The starting design is a 124-residue nanobody set against an ABM domain-containing protein from the Bacteroidota/Chlorobiota group. Its three binding loops, CDR1 to CDR3, cover a site where hydrophobic side chains from the target's strands and helices lie beside an acidic rim. All structures and outcomes described here are computed, and none has been measured in the laboratory.

Target sequence: MGKVVFSIRYEVLEDKLEDYFDVIRELKNIIDAEELEDYKVYKVHGKKNQFAELYTFASQEAYDNFDDDPDERVDILMSKLSDLLKPGTSEYLTLKEI

Starting nanobody: QVQLVESGGGSVQAGGSLRLSCAASGSISSFMVMAWFRQAPGKGREGVAVIILGILYGDAVKGRFTISQDNAKNTLYLQMNSLKPEDTAMYYCAAGSFLEMLLFGSPDIKPDYWGQGTQVTVSS

This is the structural model for those sequences.
């Protein structure tokens, strides 16, 4: 079964990089959803202040059946994260393993 | 419980513009993510735009549609410019958690709340 990855790439405001890293560190510690296999964050090589979040699901079935129980801590951190991003820079791709 | 009510749909000629509104009411969480989806006849539902970690657009509408939000009125907007016949669809407002809205790219997304939809028809 092929994995599915939801990826979102964006640029972080330069004066908010320290706050961004603090938020990402906390998110990595608490993100835990039943069908979500993995959560990773990467710096985009060769692009100033650009990062990508990758959400990995073990299969198309896991992705399609994803049913998130609300976690207020995650929602708060995601709201904070959104305020750190340069407007107009977010892009997403949904990738399927071949 | 949250209620979502869309408005602003209608018929326009290709190249025209429409502005959709979605008013949210009820027990609204300040962290609820709102999005626009659409469903054309005989097709699955597809994501149009969402405000999550910045603004994301579906490939078919990027550059032509603009999503915005008025948090004070709990209202989500979709400005649709340069409309094409292929934009003909029922447009739905949706709301859910951040993690749930990661499924923006899935036709099988099941956010917590959907509106009843507003029809947009674009004639050639």
């Amino acid at each position: 079964m092929g994995k599915v990855v939801f990826s979102i790439r964006y640029e972080v405001l330069e004066d908010k990089l320290e706050d961004y890293f603090d938020v990402i560190r906390e998110l990595k510690n608490i993100i835990d959803a039943e069908e979500l296999e993995d959560y990773k964050v990467y710096k985009v090589h060769g692009k100033k202040n650009q990062f990508a979040e990758l959400y990995t699901f073990a299969s198309q079935e896991a992705y399609d059946n994803f049913d998130d129980d609300p976690d207020e801590r995650v929602d708060i951190l995601m709201s904070k994260l959104s305020d750190l991003l340069k407007p107009g820079t977010s892009e997403y791709l949904t990738l399927k393993e071949i | 419980q949250v209620q979502l009510v869309e408005s602003g749909g209608g018929s326009v000629q290709a190249g025209g513009s429409l502005r959709l509104s979605c008013a949210a009411s009820g027990s609204i969480s300040s962290f609820m993510v709102m999005a626009w989806f659409r469903q054309a006849p005989g097709k699955g539902r597809e994501g149009v735009a969402v405000i999550i970690l910045g603004i994301l657009y579906g490939d078919a509408v990027k550059g032509r549609f603009t999503i915005s939000q008025d948090n004070a009125k709990n209202t989500l907007y979709l400005q649709m410019n340069s409309l094409k016949p292929e934009d003909t669809a029922m447009y739905y407002c949706a709301a859910g958690s951040f993690l749930e809205m990661l499924l923006f790219g899935s036709p099988d997304i099941k956010p917590d709340y959907w509106g009843q939809g507003t029809q947009v028809t674009v004639s050639s």

Residues are numbered sequentially along each chain, not by an antibody scheme. In CDR1, Phe31 rests on the target helix bearing Asp75, Ile76 and Ser79. In CDR2, Leu53 and Leu56 meet at target Ile8. CDR3 lays Phe98, Leu99, Leu102, Leu103 and Phe104 across a largely aromatic surface, while its Ser106 and Asp108 sit by target Asp64. Each variant makes one or more swaps in the running best, which is at first this starting nanobody.

The first variant combines Leu53→Ser, Phe98→Leu and Asp108→Thr, and it ranks far worse. Leu53 ordinarily nestles among target Ile8, Leu81 and Leu85, and Phe98 covers target Met78. The variant cannot be placed reliably, so its new contacts are unknown. A small, polar serine would leave that hydrophobic patch poorly filled, although the other swaps may share the blame.

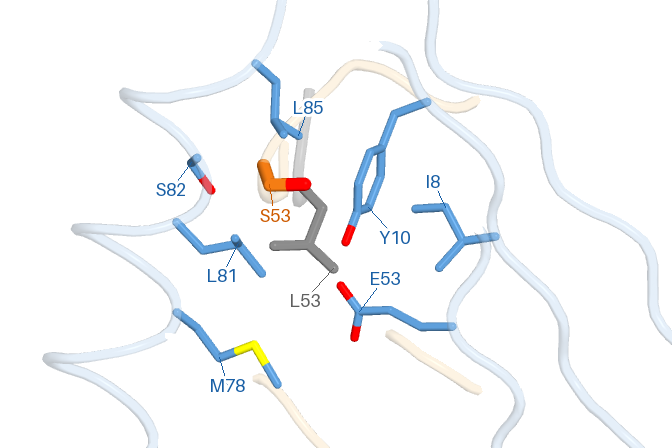
Leu53→Ser overlaid on the earlier pose, with the old side chain gray, the new one orange and target residues, including Ile8, Leu81 and Leu85, blue. Dashes in these pictures mark polar contacts in a single prediction; the discussion ignores those that don't recur across predictions.

With Phe31→Leu, Gly58→Pro and Leu99→Tyr, predicted affinity stays about level. Leu31 keeps target Asp75 and Ile76 but gives up Ser79, and Pro58 grazes target Tyr92 as the glycine does. Tyr99 retains target Phe66 and Val74 and extends to Ala33, Asp68 and Asp69. The wider reach brings no net benefit in this combination, and the swaps are not kept.

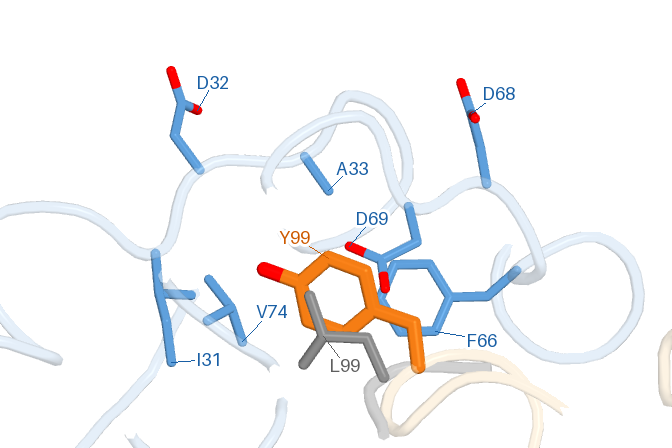
Leu99→Tyr among target Ala33, Phe66, Asp68, Asp69 and Val74.

Ile55→Trp alone also leaves the rank essentially unchanged. Isoleucine only brushes target Ser90, whereas the indole lies against target Pro87 and Gly88. This contact is probably too peripheral to matter, and Ile55 stays.

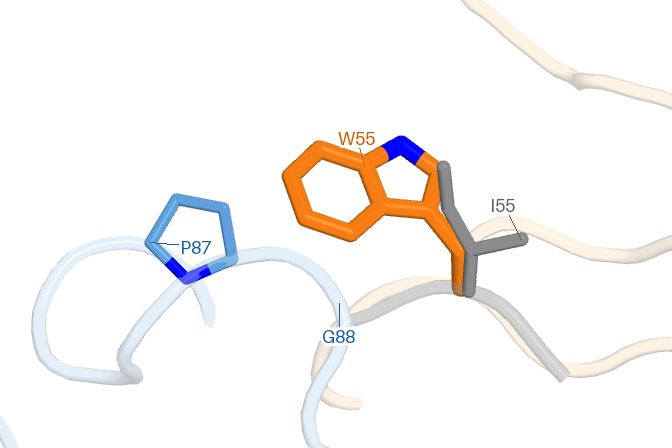
Ile55→Trp beside target Pro87 and Gly88.

When Leu56→Tyr, Gly58→Met, Leu99→Ile and Glu100→Leu come together, predicted affinity falls steeply. Gly58 and Glu100 scarcely engage the target, but Leu56 fits against its Ile8 and Tyr92, and Leu99 against its Phe66 and Val74. Reshaping the two packed leucines is a plausible cause, though no dependable model of the complex is available to show it.

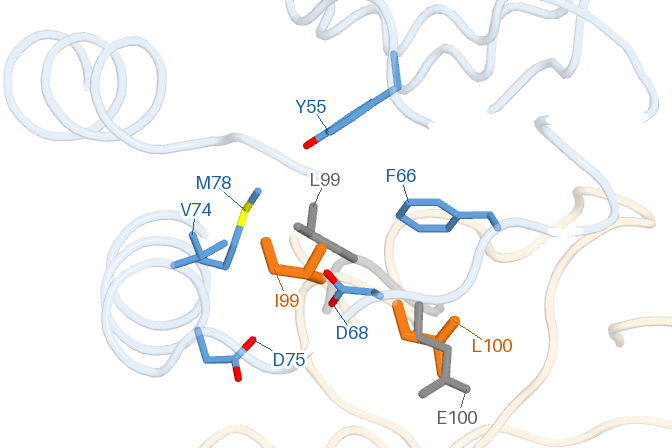
Leu99→Ile and Glu100→Leu, overlaid on the earlier pose near target Phe66, Asp68 and Val74.

A variant carrying Leu56→Pro, Phe98→Lys and Leu102→Gln ranks far worse, and its position on the target is uncertain. The original side chains cover target Ile8, Met78 and Phe6, respectively. Lysine and glutamine would bring charge and polarity to nonpolar surfaces, and proline restricts the backbone, so any of the three could be harmful.

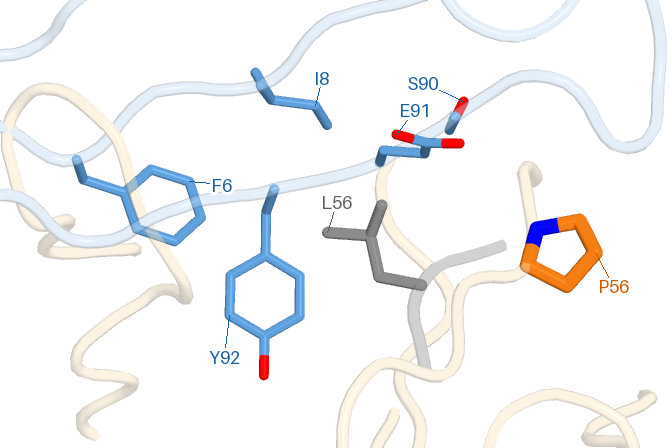
Leu56→Pro, overlaid on the earlier pose near target Ile8, Ser90 and Tyr92.

Ile55→Val, Ser97→Val, Ser106→Gly and Asp108→Gly together lower predicted affinity sharply. Ile55 and Ser97 make only glancing contact beforehand, while Ser106 leans on target Tyr63 and hydrogen-bonds to Asp64. No trustworthy pose emerges. Glycine removes that serine's hydroxyl, and two added glycines may also leave CDR3 too flexible.

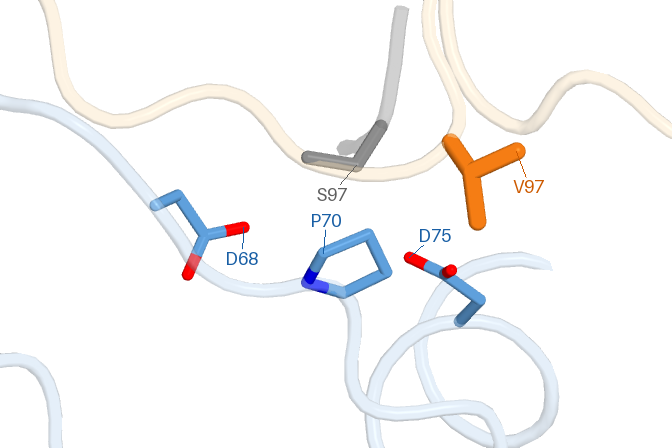
Ser97→Val, overlaid on the earlier pose near target Asp68, Pro70 and Asp75.

The combination of Phe31→Asn, Phe98→Ile and Gly105→Met ranks far below the running best, with no settled binding mode. It removes both aromatic rings from the target helix spanning Asp75 to Ser79, and adds bulk where Gly105 skims target Tyr63 and Tyr92. Lost coverage and crowding are both possible explanations.

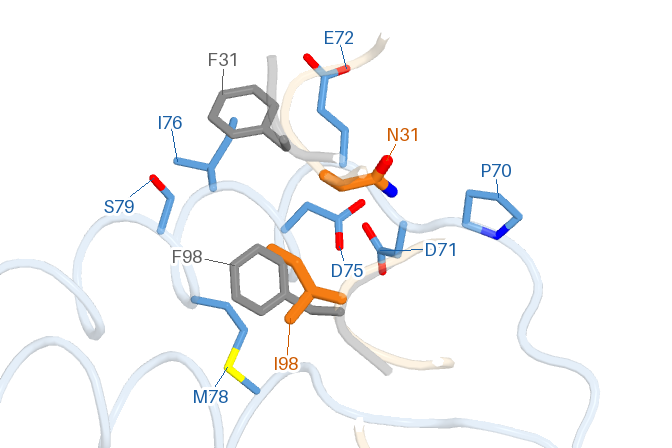
Phe31→Asn and Phe98→Ile, overlaid on the earlier pose near target Asp75, Ile76, Met78 and Ser79.

Leu99→Tyr, Leu102→Trp and Ser106→Asn produce a large fall in predicted affinity, and the new contacts cannot be assigned. Tyr99 is tolerated in an earlier variant, which directs suspicion to the other two swaps. Leu102 sits against target Phe6 and Tyr55, both on strands, where a bulky indole may not fit.

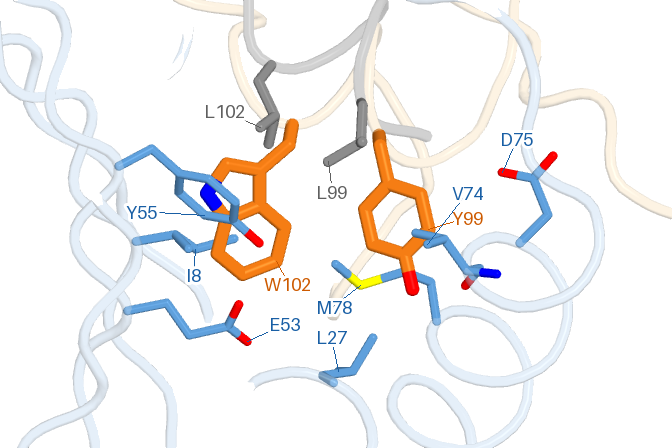
Leu99→Tyr and Leu102→Trp, overlaid on the earlier pose near target Ile8, Tyr55, Val74 and Met78.

With Gly54→Ser, Leu103→Phe and Phe104→Val, the nanobody ranks far worse and has no reliable orientation. In the running best, Leu103 touches target Tyr63 and Phe66, Phe104 meets target Tyr92, and Gly54 passes lightly over target Ser82. Both CDR3 swaps remain hydrophobic, so the cause may lie in side-chain shape or in the loss of glycine's backbone freedom.

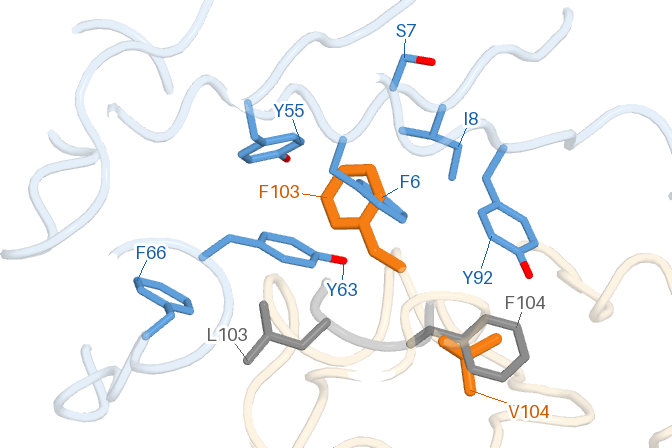
Leu103→Phe and Phe104→Val, overlaid on the earlier pose near target Tyr63, Phe66 and Tyr92.

Next come Phe98→Arg, Glu100→His, Leu102→Ile and Leu103→Val, and predicted affinity falls a long way. The arrangement of this complex is unresolved. Arginine would put a charge by target Met78, while isoleucine and valine, which branch close to the backbone, may fit target Phe6, Tyr55 and Phe66 less well than the leucines do.

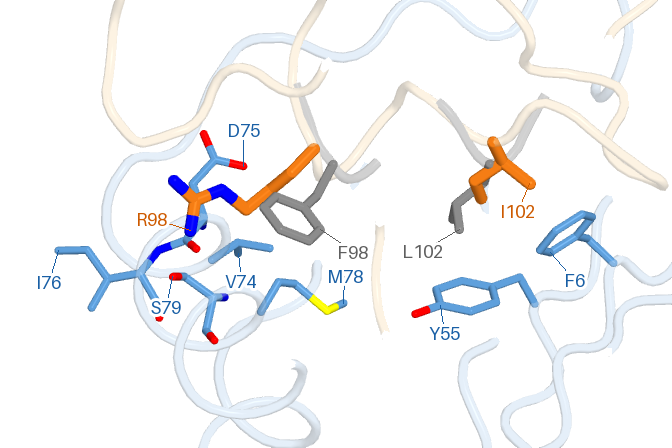
Phe98→Arg and Leu102→Ile, overlaid on the earlier pose near target Phe6, Tyr55, Asp75 and Met78.

Phe31→Trp, Leu56→Thr and Phe104→Tyr likewise rank far worse, leaving the starting design as the running best. The swaps enlarge the ring on target Ile76, shorten the side chain on target Ile8 and add a hydroxyl near target Tyr92. Without a credible pose their effects cannot be separated.

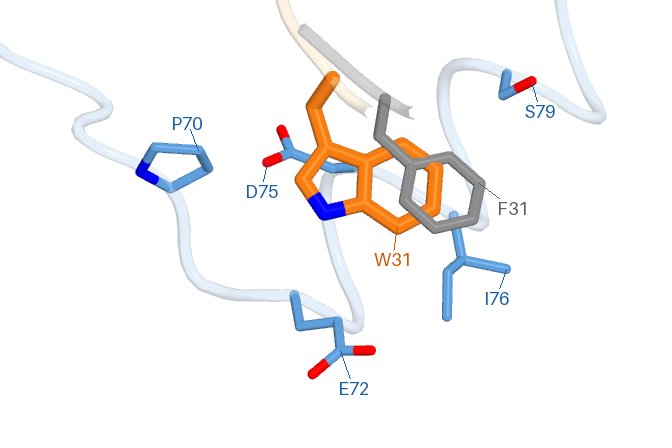
Phe31→Trp with target Glu72, Asp75, Ile76 and Ser79.

Ser106→Asn on its own raises predicted affinity greatly. Where serine hydrogen-bonds to target Asp64, the longer amide bonds to the backbone of both Tyr63 and Asp64 and still rests against Tyr63. The rest of CDR3 appears to seat more fully, as Phe98 gains target Ser79, Leu99 gains target Tyr55 and Leu103 gains target Phe6. This variant becomes the running best. It also makes Trp102 the likeliest source of trouble in the earlier variant containing Asn106.

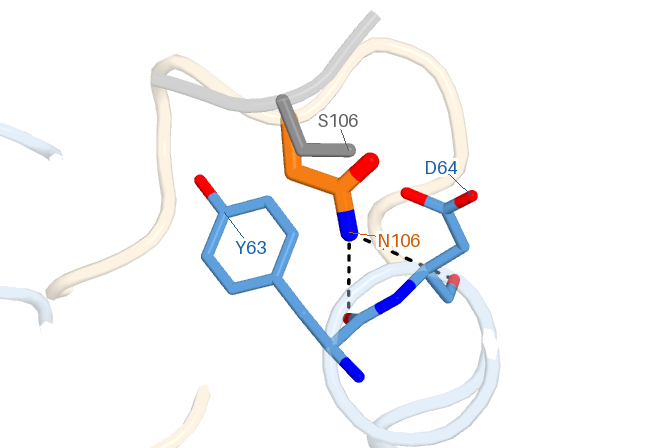
Ser106→Asn beside target Tyr63 and Asp64.

Adding Leu53→Tyr, Leu103→Met and Lys110→Met makes little difference to the rank. Tyr53 keeps the leucine's contacts, reaches target Tyr10 and Met78, and hydrogen-bonds to target Glu53. Met103 trades target Tyr63 for Tyr55, Met110 largely withdraws from target Asp67, and the nanobody's Ser97 loses a hydrogen bond to target Asp68. Gains and losses may cancel, and none of the swaps is carried forward.

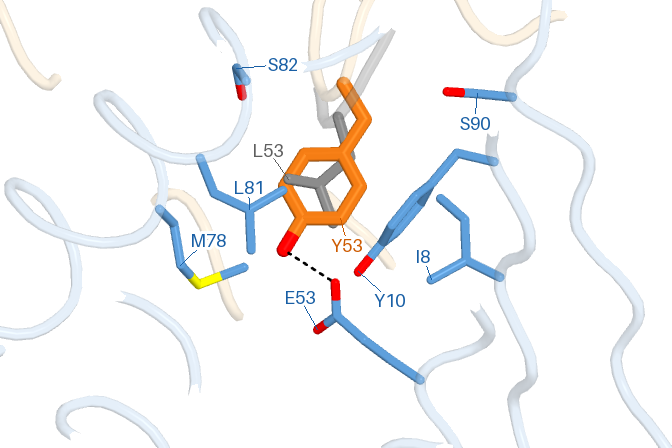
Leu53→Tyr among target Ile8, Tyr10, Glu53, Met78 and Leu81.

The variant with Leu56→Val, Gly105→Leu and Asn106→Lys ranks worse and is set aside. Val56 holds target Tyr92 but no longer reaches Ile8 or Ser90, and Leu105 finds no lasting partner. Lys106 still lies on target Tyr63 and bonds to the target backbone, now at Asp64 and Phe66. A backbone hydrogen bond from the nanobody's Tyr57 to target Tyr92 also disappears, suggesting that a loosened CDR2 contributes to the decline.

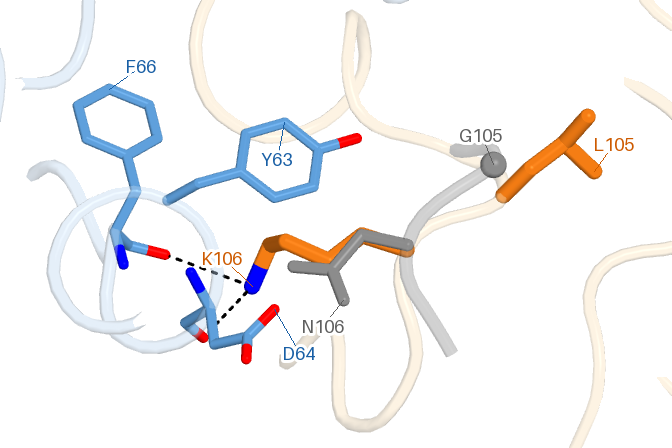
Asn106→Lys and Gly105→Leu near target Tyr63, Asp64 and Phe66.

Under the single swap Ser97→Asn, predicted affinity falls sharply. The serine's hydrogen bond to target Asp68 gives way to simple contact with Pro70. In this setting a short hydroxyl seems to suit the acidic loop better than a larger amide, and the running best is unchanged.

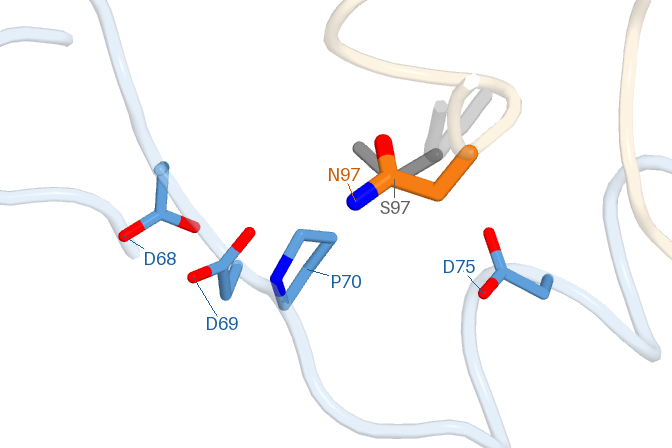
Ser97→Asn near target Asp68, Pro70 and Asp75.

The same Ser97→Asn, joined by Phe31→Leu and Asp108→Asn, ranks better, and all three are carried forward. Asn97 only grazes the target, and Leu31 exchanges target Ser79 for Glu72 while keeping Asp75 and Ile76. Asn108 removes a negative charge from beside target Asp64 and hydrogen-bonds to that residue's backbone. Relief of repulsion is a reasonable explanation, but no variant isolates it, and the contacts do not show why Asn97 is now tolerated.

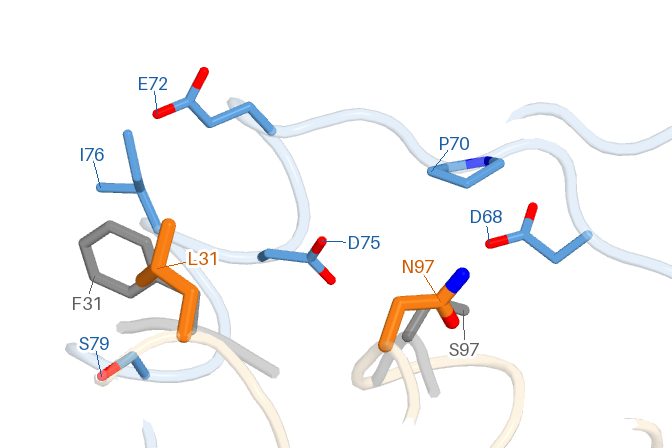
Phe31→Leu and Ser97→Asn with target Asp68, Pro70, Glu72, Asp75 and Ile76.

With Asn97→Ser, Phe98→Trp, Gly105→Gln and Asn106→Lys, predicted affinity rises again, and the set is kept. Ser97 restores the hydrogen bond to target Asp68. Trp98 preserves the backbone bond to target Asp75 and stretches along the helix to Ser82, while Gln105 settles against target Tyr92. Lys106 lies on target Tyr63 and Phe66 and bonds to the backbone of Asp64 and Phe66. Together these gains appear to outweigh the hydrogen bonds lost from Leu53 to target Ser82 and from Asn108 to target Asp64.

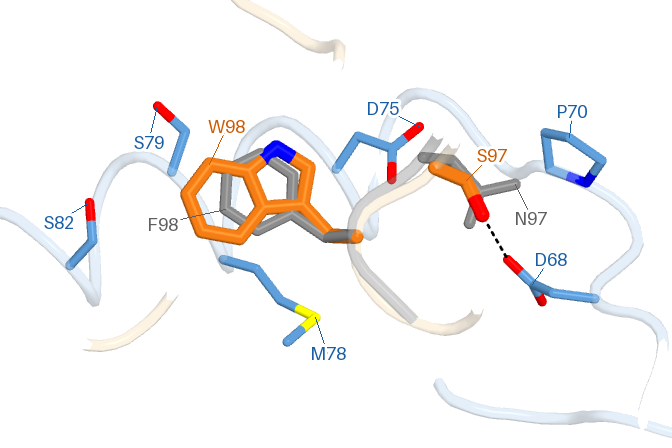
Phe98→Trp and Asn97→Ser with target Asp68, Asp75, Met78, Ser79 and Ser82.

A variant with Leu31→Ala, Ser97→Tyr, Leu99→Ile and Pro107→Phe ranks far worse and is not kept. In the running best, Leu31 covers target Ile76, Ser97 bonds to target Asp68, Leu99 sits among target Tyr55, Phe66, Val74 and Met78, and Pro107 rests on target Asp64. The new complex is too uncertain to read. Alanine may cover too little, isoleucine may fit poorly, and the two added rings may crowd the acidic rim.

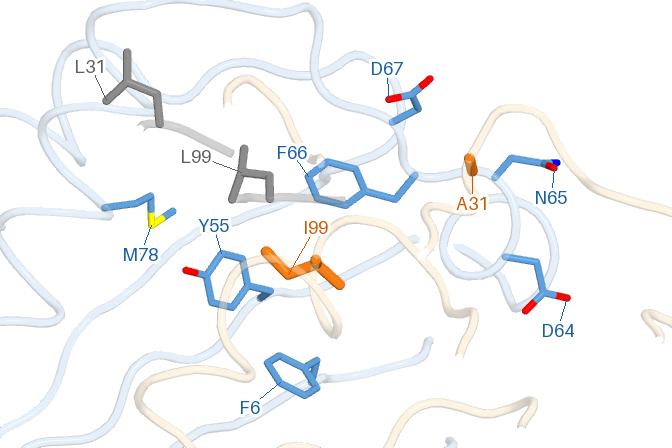
Leu99→Ile and Leu31→Ala, overlaid on the earlier pose with target Phe6, Tyr55, Phe66 and Met78.

The variant carrying Trp98 therefore stands as the best of the series and ranks far above the start, with a confidently modelled interface. Its net changes are Phe31→Leu, Phe98→Trp, Gly105→Gln, Ser106→Lys and Asp108→Asn.

Final nanobody: QVQLVESGGGSVQAGGSLRLSCAASGSISSLMVMAWFRQAPGKGREGVAVIILGILYGDAVKGRFTISQDNAKNTLYLQMNSLKPEDTAMYYCAAGSWLEMLLFQKPNIKPDYWGQGTQVTVSS

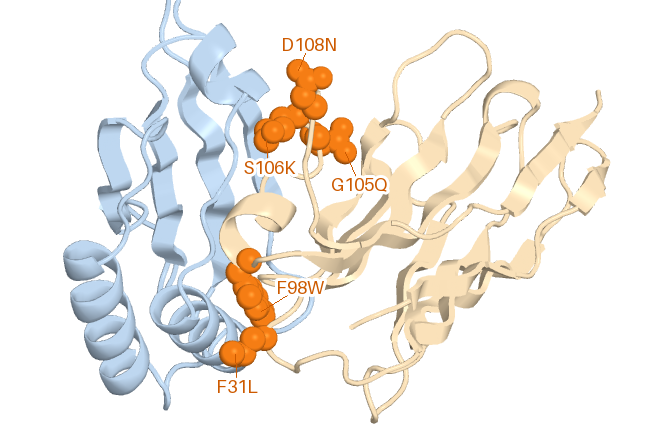
The whole final complex, with the target pale blue, the nanobody pale orange and the side chains that differ from the start as orange spheres.

For this target, the predictions favor a closely fitted hydrophobic center edged with hydrogen-bond donors. Binder leucines 99, 102 and 103 cover the target's aromatic surface, Leu53 and Leu56 cover its Ile8, and Phe104 meets its Tyr92. The target helix is well served by an aromatic ring at binder position 98 and by leucine or phenylalanine at 31. Tyrosine at 53 or 99 and methionine at 103 are tolerated in the combinations tried.

Along the acidic rim, the better-ranked nanobodies have asparagine or lysine at 106 to reach the target backbone, with Ser106→Asn the only gain traced to a single swap. The predictions also lean toward serine at 97, facing target Asp68, and a neutral amide at 108, beside target Asp64. They argue against small or polar replacements at 53 and 56, charge at 98, great bulk at 102, and isoleucine or valine in place of the packed leucines, although each of these cautions rests on variants with several swaps.